Mutations in an antibody Fv modelled against a PEGA domain-containing protein

Target, a PEGA domain-containing protein from an unclassified Caudoviricetes virus: MLLQILPNPGGDPETFDLTFNVTDADGAVEGASVTVDNKTCTTGSAGCCTIKGVAKGEQTVVVSKTGYNDYSSSITVSANDTVSVVLTKG

Starting antibody Fv: VH: QVQLVQSGAEVKKPGSSVKVSCKASGGTLNDYIVSWVRQAPGQGLEWMGSIIPIRGTTNYAQKFQGRVTITADESTSTAYMELSSLRSEDTAVYYCARGYDGSLSHWGQGTLVTVSS VL: DIQMTQSPSSVSASVGDRVTITCRASQGKDVLFNWYQQKPGKAPKLLIYADTLLDSGVPSRFSGSGSGTDFTLTISSLQPEDFATYYCQQSNLPLTFGQGTKVEIK

Backbone model:
């Protein structure tokens, strides 16, 4: 292991970009708030949004929208990926 | 099928102010980021500032800081942009737009503001 | 502020051609790119958000790609209604646009 480490070497952990595809029984869900790794995106008209720079490893995905039951799940982040989420109306 | 409906065209003298309105029809502005973007004749798009209506939070482009004021009325789903100390180079079409995360998914029809002596 | 450099400034093309427009952000990791189409006398229309996601109702001949600070809009087979000016835009405040690319009939 290299022992010479510069202060703040841009040393964020390895990260990946995640696209979330949020649906319900009727199809795409626009306007859903997705939170992972303390970062947030809001789904657009296609029911999708993207969070860049999600830290590798175990992450909790929280998805919410008014009128829907909250969603929470664990995922393992190890590559750029698309994560499907199904919401149910409350 | 939201439509953003803007107030009509205006002709202004240098040194005066203009206030443009943007009302959501068939929808709301309250859950969105509302942005104002202008376009001088034959030129590109220039962001002026944004408001998050439910928070009241505003952000302005440095170029317009001190001359622009962006406000929103949640009860009427209407946003306003006021530009003061008008100059001839402020002649442009002014657009409002709403969206999430910095994308501008719905645009008003534009308001031509002409500044001339 | 993040400056957006868009190229080319104009493209002369025929119906059926593949058209590629590039956009570079001057700095910033994790910058999301949006693409807009604008026809004369009309407001811009969102085509692509978050780099690659098509807005609802946008034809599949439009695609976005890229990584880091370099992004591309591609029209796989140009149609008569696609002659317009295209703008890229980065999503971090302060929002900034590229200068535009005019796609014209050859």
């Amino acid at each position: 292991m290299l022992l010479q480490i510069l202060p703040n070497p841009g040393g964020d952990p390895e990260t990946f970009d995640l696209t979330f595809n949020v649906t319900d029984a009727d199809g795409a869900v626009e306007g859903a708030s997705v939170t992972v790794d303390n970062k947030t995106c809001t789904t657009g008209s296609a029911g999708c949004c993207t969070i860049k720079g999600v830290a590798k490893g175990e992450q909790t995905v929280v998805v919410s929208k008014t009128g829907y039951n909250d969603y929470s799940s664990s995922i393992t982040v190890s590559a750029n990926d698309t994560v499907s989420v199904v919401l149910t109306k409350g | 099928q939201v439509q953003l409906v803007q107030s009509g065209a205006e002709v202004k003298k240098p040194g005066s102010s203009v206030k443009v309105s943007c009302k959501a029809s068939g929808g709301t502005l309250n859950d969105y980021i509302v942005s104002w973007v202008r376009q001088a004749p034959g030129q590109g798009l220039e962001w002026m500032g944004s408001i998050i209506p439910i928070r009241g939070t505003t952000n302005y482009a440095q170029k317009f800081q001190g001359r622009v004021t962006i406000t929103a009325d949640e009860s009427t789903s209407t946003a306003y942009m006021e530009l003061s100390s008008l100059r001839s180079e402020d002649t442009a079409v002014y657009y409002c737009a709403r969206g999430y995360d910095g994308s501008l998914s719905h645009w008003g029809q534009g308001t031509l503001v002409t500044v001339s002596s | 502020d993040i400056q957006m450099t868009q190229s080319p400034s104009s493209v002369s093309a025929s119906v059926g051609d593949r058209v590629t427009i590039t956009c570079r952000a001057s700095q910033g990791k994790d910058v999301l790119f949006n693409w807009y189409q604008q026809k004369p006398g009309k407001a811009p229309k969102l085509l692509i958000y978050a780099d690659t996601l098509l807005d609802s109702g946008v034809p599949s001949r439009f695609s976005g790609s890229g990584s880091g600070t370099d992004f591309t809009l591609t029209i796989s087979s140009l149609q008569p209604e696609d002659f317009a000016t295209y703008y890229c835009q980065q999503s971090n405040l302060p929002l900034t646009f590229g200068q535009g690319t005019k796609v014209e009939i050859k």

The site consisted mainly of strand residues of the target, centred on the stretch from Thr40 to Gly53, which includes a loop at Ser45 and Ala46. Asp12, Asp17, Thr19 and Gly31 completed it. Antibody residues are labelled heavy or light, and numbering is sequential along each chain. All structures were predicted, and each effect was obtained by comparing computed interfaces rather than by measurement.

(1) Light V31W replaced a CDR-L1 valine whose backbone formed a hydrogen bond with target Lys52. The mutation likely disfavored complex formation. The variant could not be placed on the target with confidence. Tryptophan retains the same backbone groups, so its bulky ring may have been difficult to accommodate near that bond.

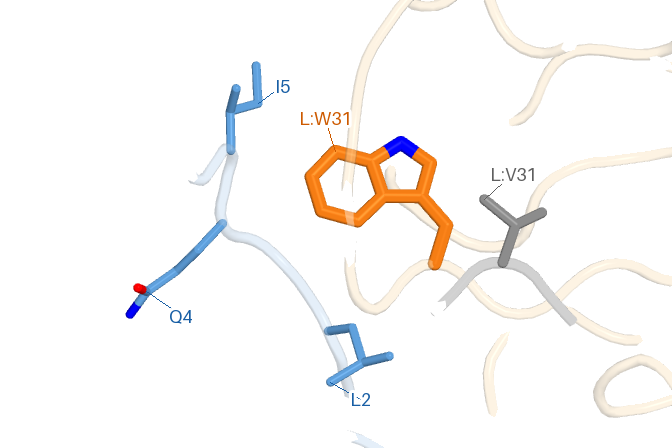
Light V31W with target Leu2, Gln4 and Ile5; in the close-ups, the old side chain is gray, the new one orange and target residues blue. Here and below, any dashes link polar atoms that lie close in one sampled model; the text counts only contacts that most of the models share.

(2) Light S56Y altered a CDR-L2 serine that was hydrogen-bonded through its backbone to target Ser45. This variant was predicted to be a much weaker binder than the best design so far, still the starting Fv. No reliable binding geometry emerged. A rigid aromatic ring may fit poorly against this target loop.

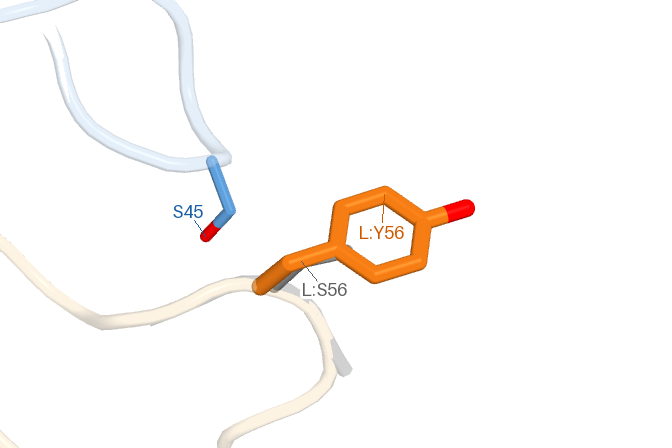
Light S56Y with target Ser45.

(3) Light D51F replaced the CDR-L2 aspartate that formed a salt bridge with target Lys52. Judged against the best design so far, it conferred greatly diminished predicted binding, and the arrangement of the complex was uncertain. Phenylalanine cannot pair with a lysine ammonium group as a carboxylate does, so loss of the salt bridge was the probable cause.

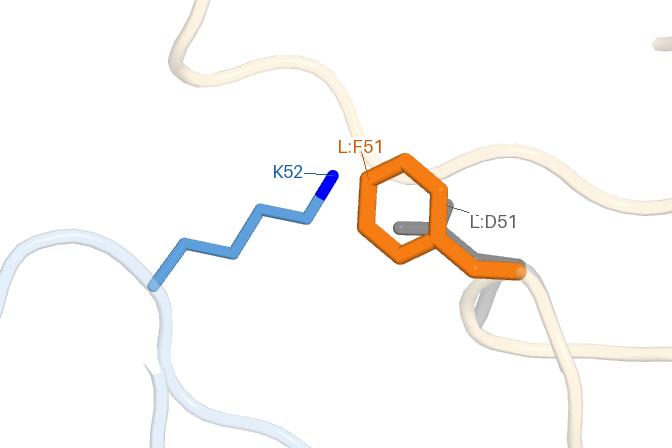
Light D51F, superimposed on the earlier design's pose, with target Lys52.

(4) Heavy D101S was combined with light S56D. Heavy Asp101, in CDR-H3, had rested against target Cys41 and Thr42 and formed a hydrogen bond to the Thr42 backbone, while light Ser56 had bonded to target Ser45. The pair likely disfavored complex formation to a large degree, leaving no dependable model of the complex. Serine may be too short to reach the Thr42 backbone, but the effects of the two mutations could not be separated.

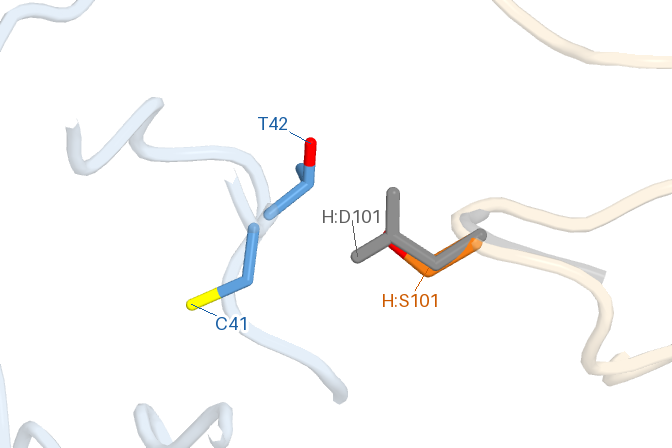
Heavy D101S, superimposed on the earlier design's pose, with target Cys41 and Thr42.

(5) Light Y49F removed the hydroxyl from a framework tyrosine that lay against target Gly44 and hydrogen-bonded to the backbone of target Cys48. The variant was predicted to bind far more weakly than the best design so far, and its position on the target was unresolved. Because the ring was retained, the result suggested that the hydroxyl's bond to the target backbone was important.

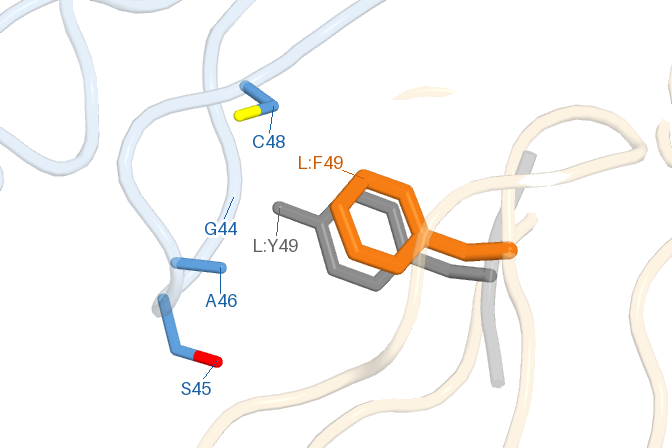
Light Y49F with target Gly44, Ser45, Ala46 and Cys48.

(6) Light V31I lengthened by one carbon the valine whose backbone bonded to target Lys52. Relative to the best design so far, it conferred improved predicted binding and was carried forward. The backbone bond persisted and no new contact appeared, so the contacts did not explain the gain. Unlike tryptophan, isoleucine keeps the compact, beta-branched shape of valine, which may suit this loop.

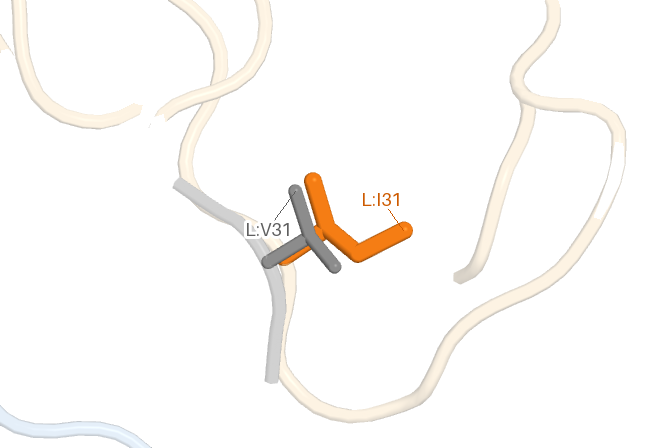
Light V31I, with no target residue near enough to be drawn.

(7) Light I31R/A50V changed the isoleucine bonded through its backbone to target Lys52, together with a CDR-L2 alanine that only grazed target Thr50. These mutations likely disfavored complex formation strongly, and no confident placement was obtained. Arginine could have been repelled by Lys52, or valine could have crowded Thr50; neither was tested alone.

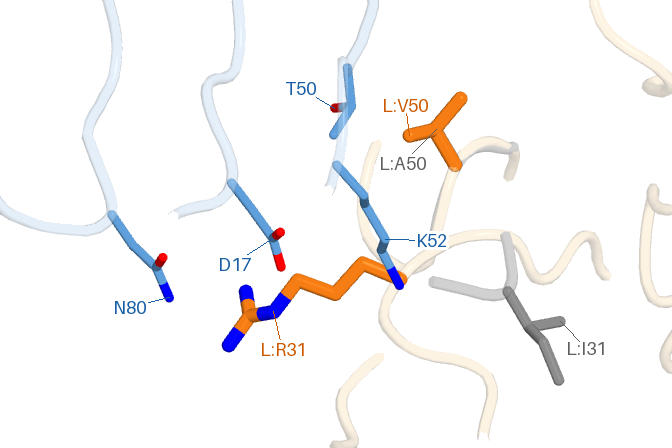
Light I31R/A50V, superimposed on the earlier design's pose, with target Asp17, Thr50, Lys52 and Asn80.

(8) Heavy I33D placed a negative charge at a CDR-H1 position that had no consistent contact with the target. The variant was a stronger predicted binder than the best design so far, and the mutation was retained alongside light V31I. The aspartate likewise made no persistent contact. Any benefit was presumably indirect, perhaps through loop conformation or overall charge.

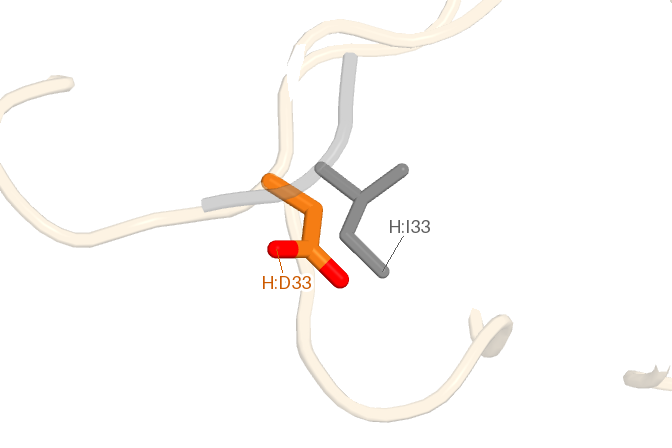
Heavy I33D, with no target residue near enough to be drawn.

(9) Heavy D101F replaced the aspartate that, at this stage, touched target Cys41 and hydrogen-bonded to the backbone of target Thr42. Compared with the best design so far, it conferred much poorer modelled binding, with no well-defined docking arrangement. A phenyl ring is larger and cannot replace the carboxylate as a partner for a backbone amide. Loss of that bond would also be consistent with design 4.

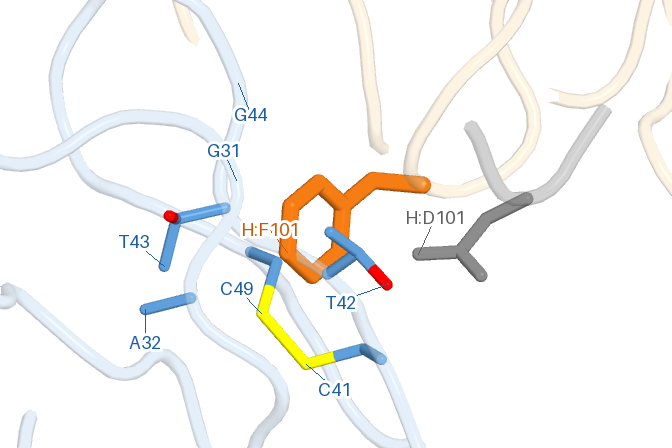
Heavy D101F, superimposed on the earlier design's pose, with target Gly31 and the neighbouring strand residues, including Cys41 and Thr42.

(10) Light L32K/S56L altered a CDR-L1 leucine packed against target Thr50 and Lys52, and the serine that touched target Ser45 and bonded to it through the backbone. The combination likely disfavored complex formation substantially, and the binding mode was uncertain. Lysine at light position 32 would have put a positive charge beside Lys52 in place of a nonpolar contact, although light Leu56 may also have contributed.

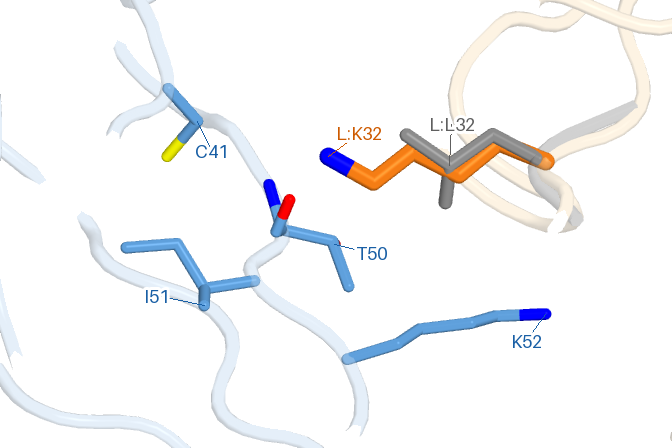
Light L32K, superimposed on the earlier design's pose, with target Cys41, Thr50, Ile51 and Lys52.

(11) Light D30K reversed the charge of a CDR-L1 aspartate that lay against target Lys52 but close to the similarly charged target Asp17. The variant was expected to be a far weaker binder than the best design so far. The new lysine lost the Lys52 contact and approached target Lys39. One like-charge pairing had thus been exchanged for another, and the nearby lysines may matter more here than Asp17.

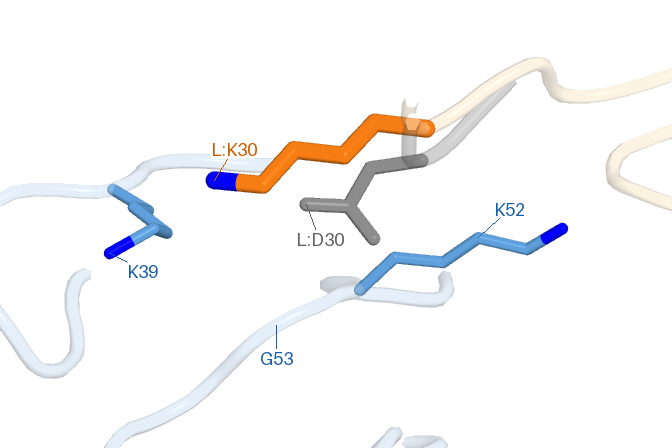
Light D30K with target Lys39, Lys52 and Gly53.

(12) Heavy R55L removed a positive charge from a CDR-H2 position lacking any stable target contact. Judged against the best design so far, it conferred essentially no change in predicted binding and was not kept. Leucine also stayed clear of the target, consistent with a position outside the interface.

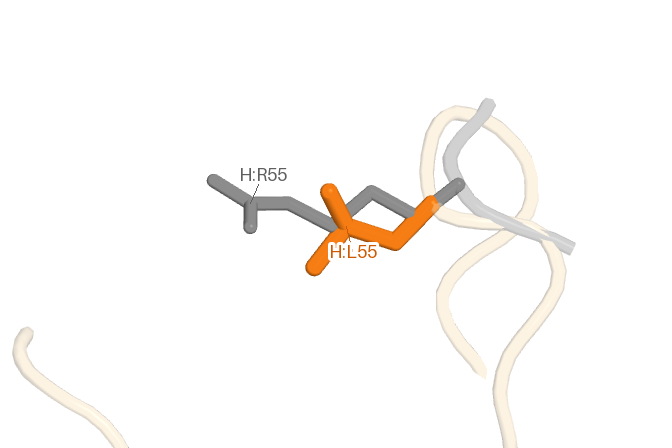
Heavy R55L, with no target residue near enough to be drawn.

(13) Heavy Y100A was combined with light D51R. The CDR-H3 tyrosine had covered target Gly31 and Thr42, and the aspartate had formed the salt bridge to target Lys52. Together the mutations likely disfavored complex formation severely, and the Fv could not be positioned reliably. Alanine removed a broad packing surface, while arginine set a positive charge opposite Lys52. Given design 3, the light-chain mutation might have been sufficient, so the cost of losing the tyrosine remained unknown.

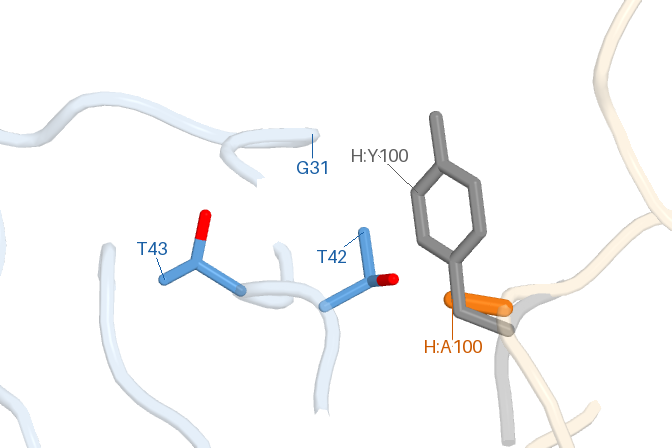
Heavy Y100A, superimposed on the earlier design's pose, with target Gly31, Thr42 and Thr43.

(14) Light N92S shortened a polar CDR-L3 residue that did not consistently reach the target. In predicted binding, the variant was about the same as the best design so far, and it was not adopted. Serine made no lasting contact either, which probably explained the tolerance.

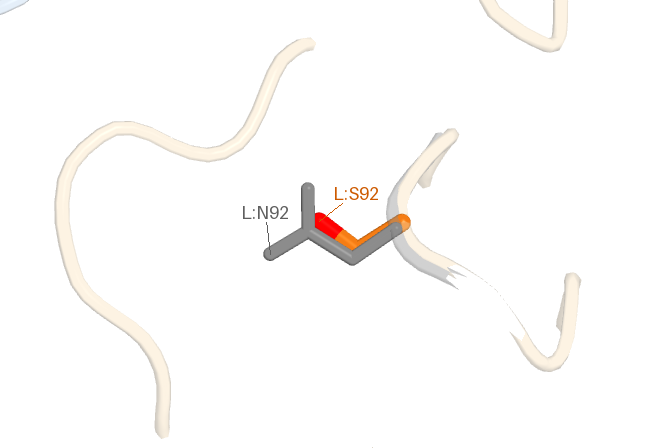
Light N92S, with no target residue near enough to be drawn.

(15) Heavy L104M was combined with light S56K. The CDR-H3 leucine had no regular target contact, whereas the serine touched target Ser45 and formed a backbone hydrogen bond with it. Against the best design so far, the pair conferred improved predicted binding, and both were carried forward. Light Lys56 preserved the interactions with Ser45, and heavy Met104 gained none with the target. A flexible lysine may fit where tyrosine did not, but the contacts did not account for the gain, and neither mutation could be credited individually.

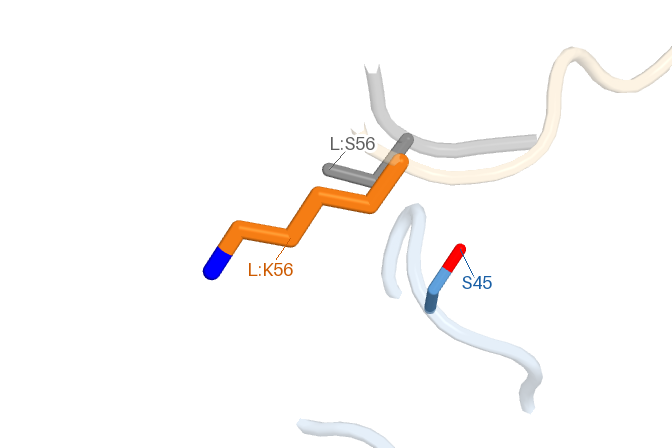
Light S56K with target Ser45.

(16) Light D30Q/Y49Q changed the aspartate lying against target Lys52 and near target Asp17, and the tyrosine that by now rested on target Gly44 and hydrogen-bonded to the backbones of Gly44 and Cys48. The pair likely disfavored complex formation strongly. Light Gln30 kept the Lys52 contact without the like-charge pairing, and light Leu53 gained a contact with target Thr19. Light Gln49 retained the bond to Cys48 but lost its interactions with Gly44. Together with design 5, this suggested that both ring and hydroxyl were useful, although removal of the negative charge near Lys52 could also have been responsible.

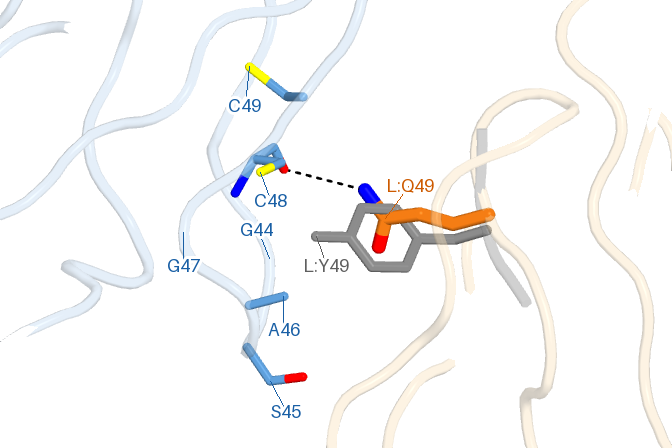
Light Y49Q with target Gly44 through Cys49.

The best design overall was design 15, carrying heavy I33D/L104M and light V31I/S56K. Its interface was modelled with confidence, and its predicted binding was far better than that of the starting Fv.

Final sequence: VH: QVQLVQSGAEVKKPGSSVKVSCKASGGTLNDYDVSWVRQAPGQGLEWMGSIIPIRGTTNYAQKFQGRVTITADESTSTAYMELSSLRSEDTAVYYCARGYDGSMSHWGQGTLVTVSS VL: DIQMTQSPSSVSASVGDRVTITCRASQGKDILFNWYQQKPGKAPKLLIYADTLLDKGVPSRFSGSGSGTDFTLTISSLQPEDFATYYCQQSNLPLTFGQGTKVEIK

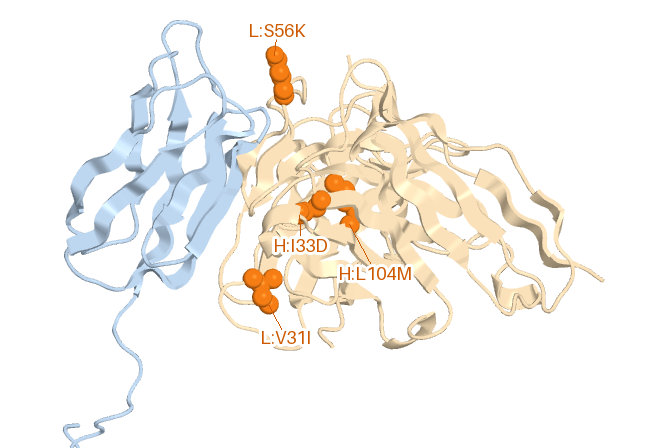
The whole final complex, with the target in pale blue, the Fv in pale orange and side chains that differ from the start as orange spheres.

Overall, the predictions favored an acidic, partly nonpolar setting for target Lys52: light Asp51 for the salt bridge, light Asp30 alongside, light Leu32 for packing, and a compact branched residue, preferably isoleucine, at light position 31. They also favored side chains able to bond to the target backbone, namely light Tyr49 at Gly44 and Cys48, and heavy Asp101 at Thr42. At target Ser45, light position 56 kept its backbone bond as either serine or lysine. Heavy Tyr100 on Gly31 and Thr42, light Leu53 on Cys48 and Cys49, and light Asp55 at Ser45 completed the interface, but none was varied alone. Away from the contacts, aspartate was preferred to isoleucine at heavy position 33.

The predictions argued against removing the light Tyr49 hydroxyl and against aromatic residues at light positions 31, 51 and 56 or heavy position 101. Added positive charge near target Lys52 was also disfavored, although only light D30K tested this in isolation.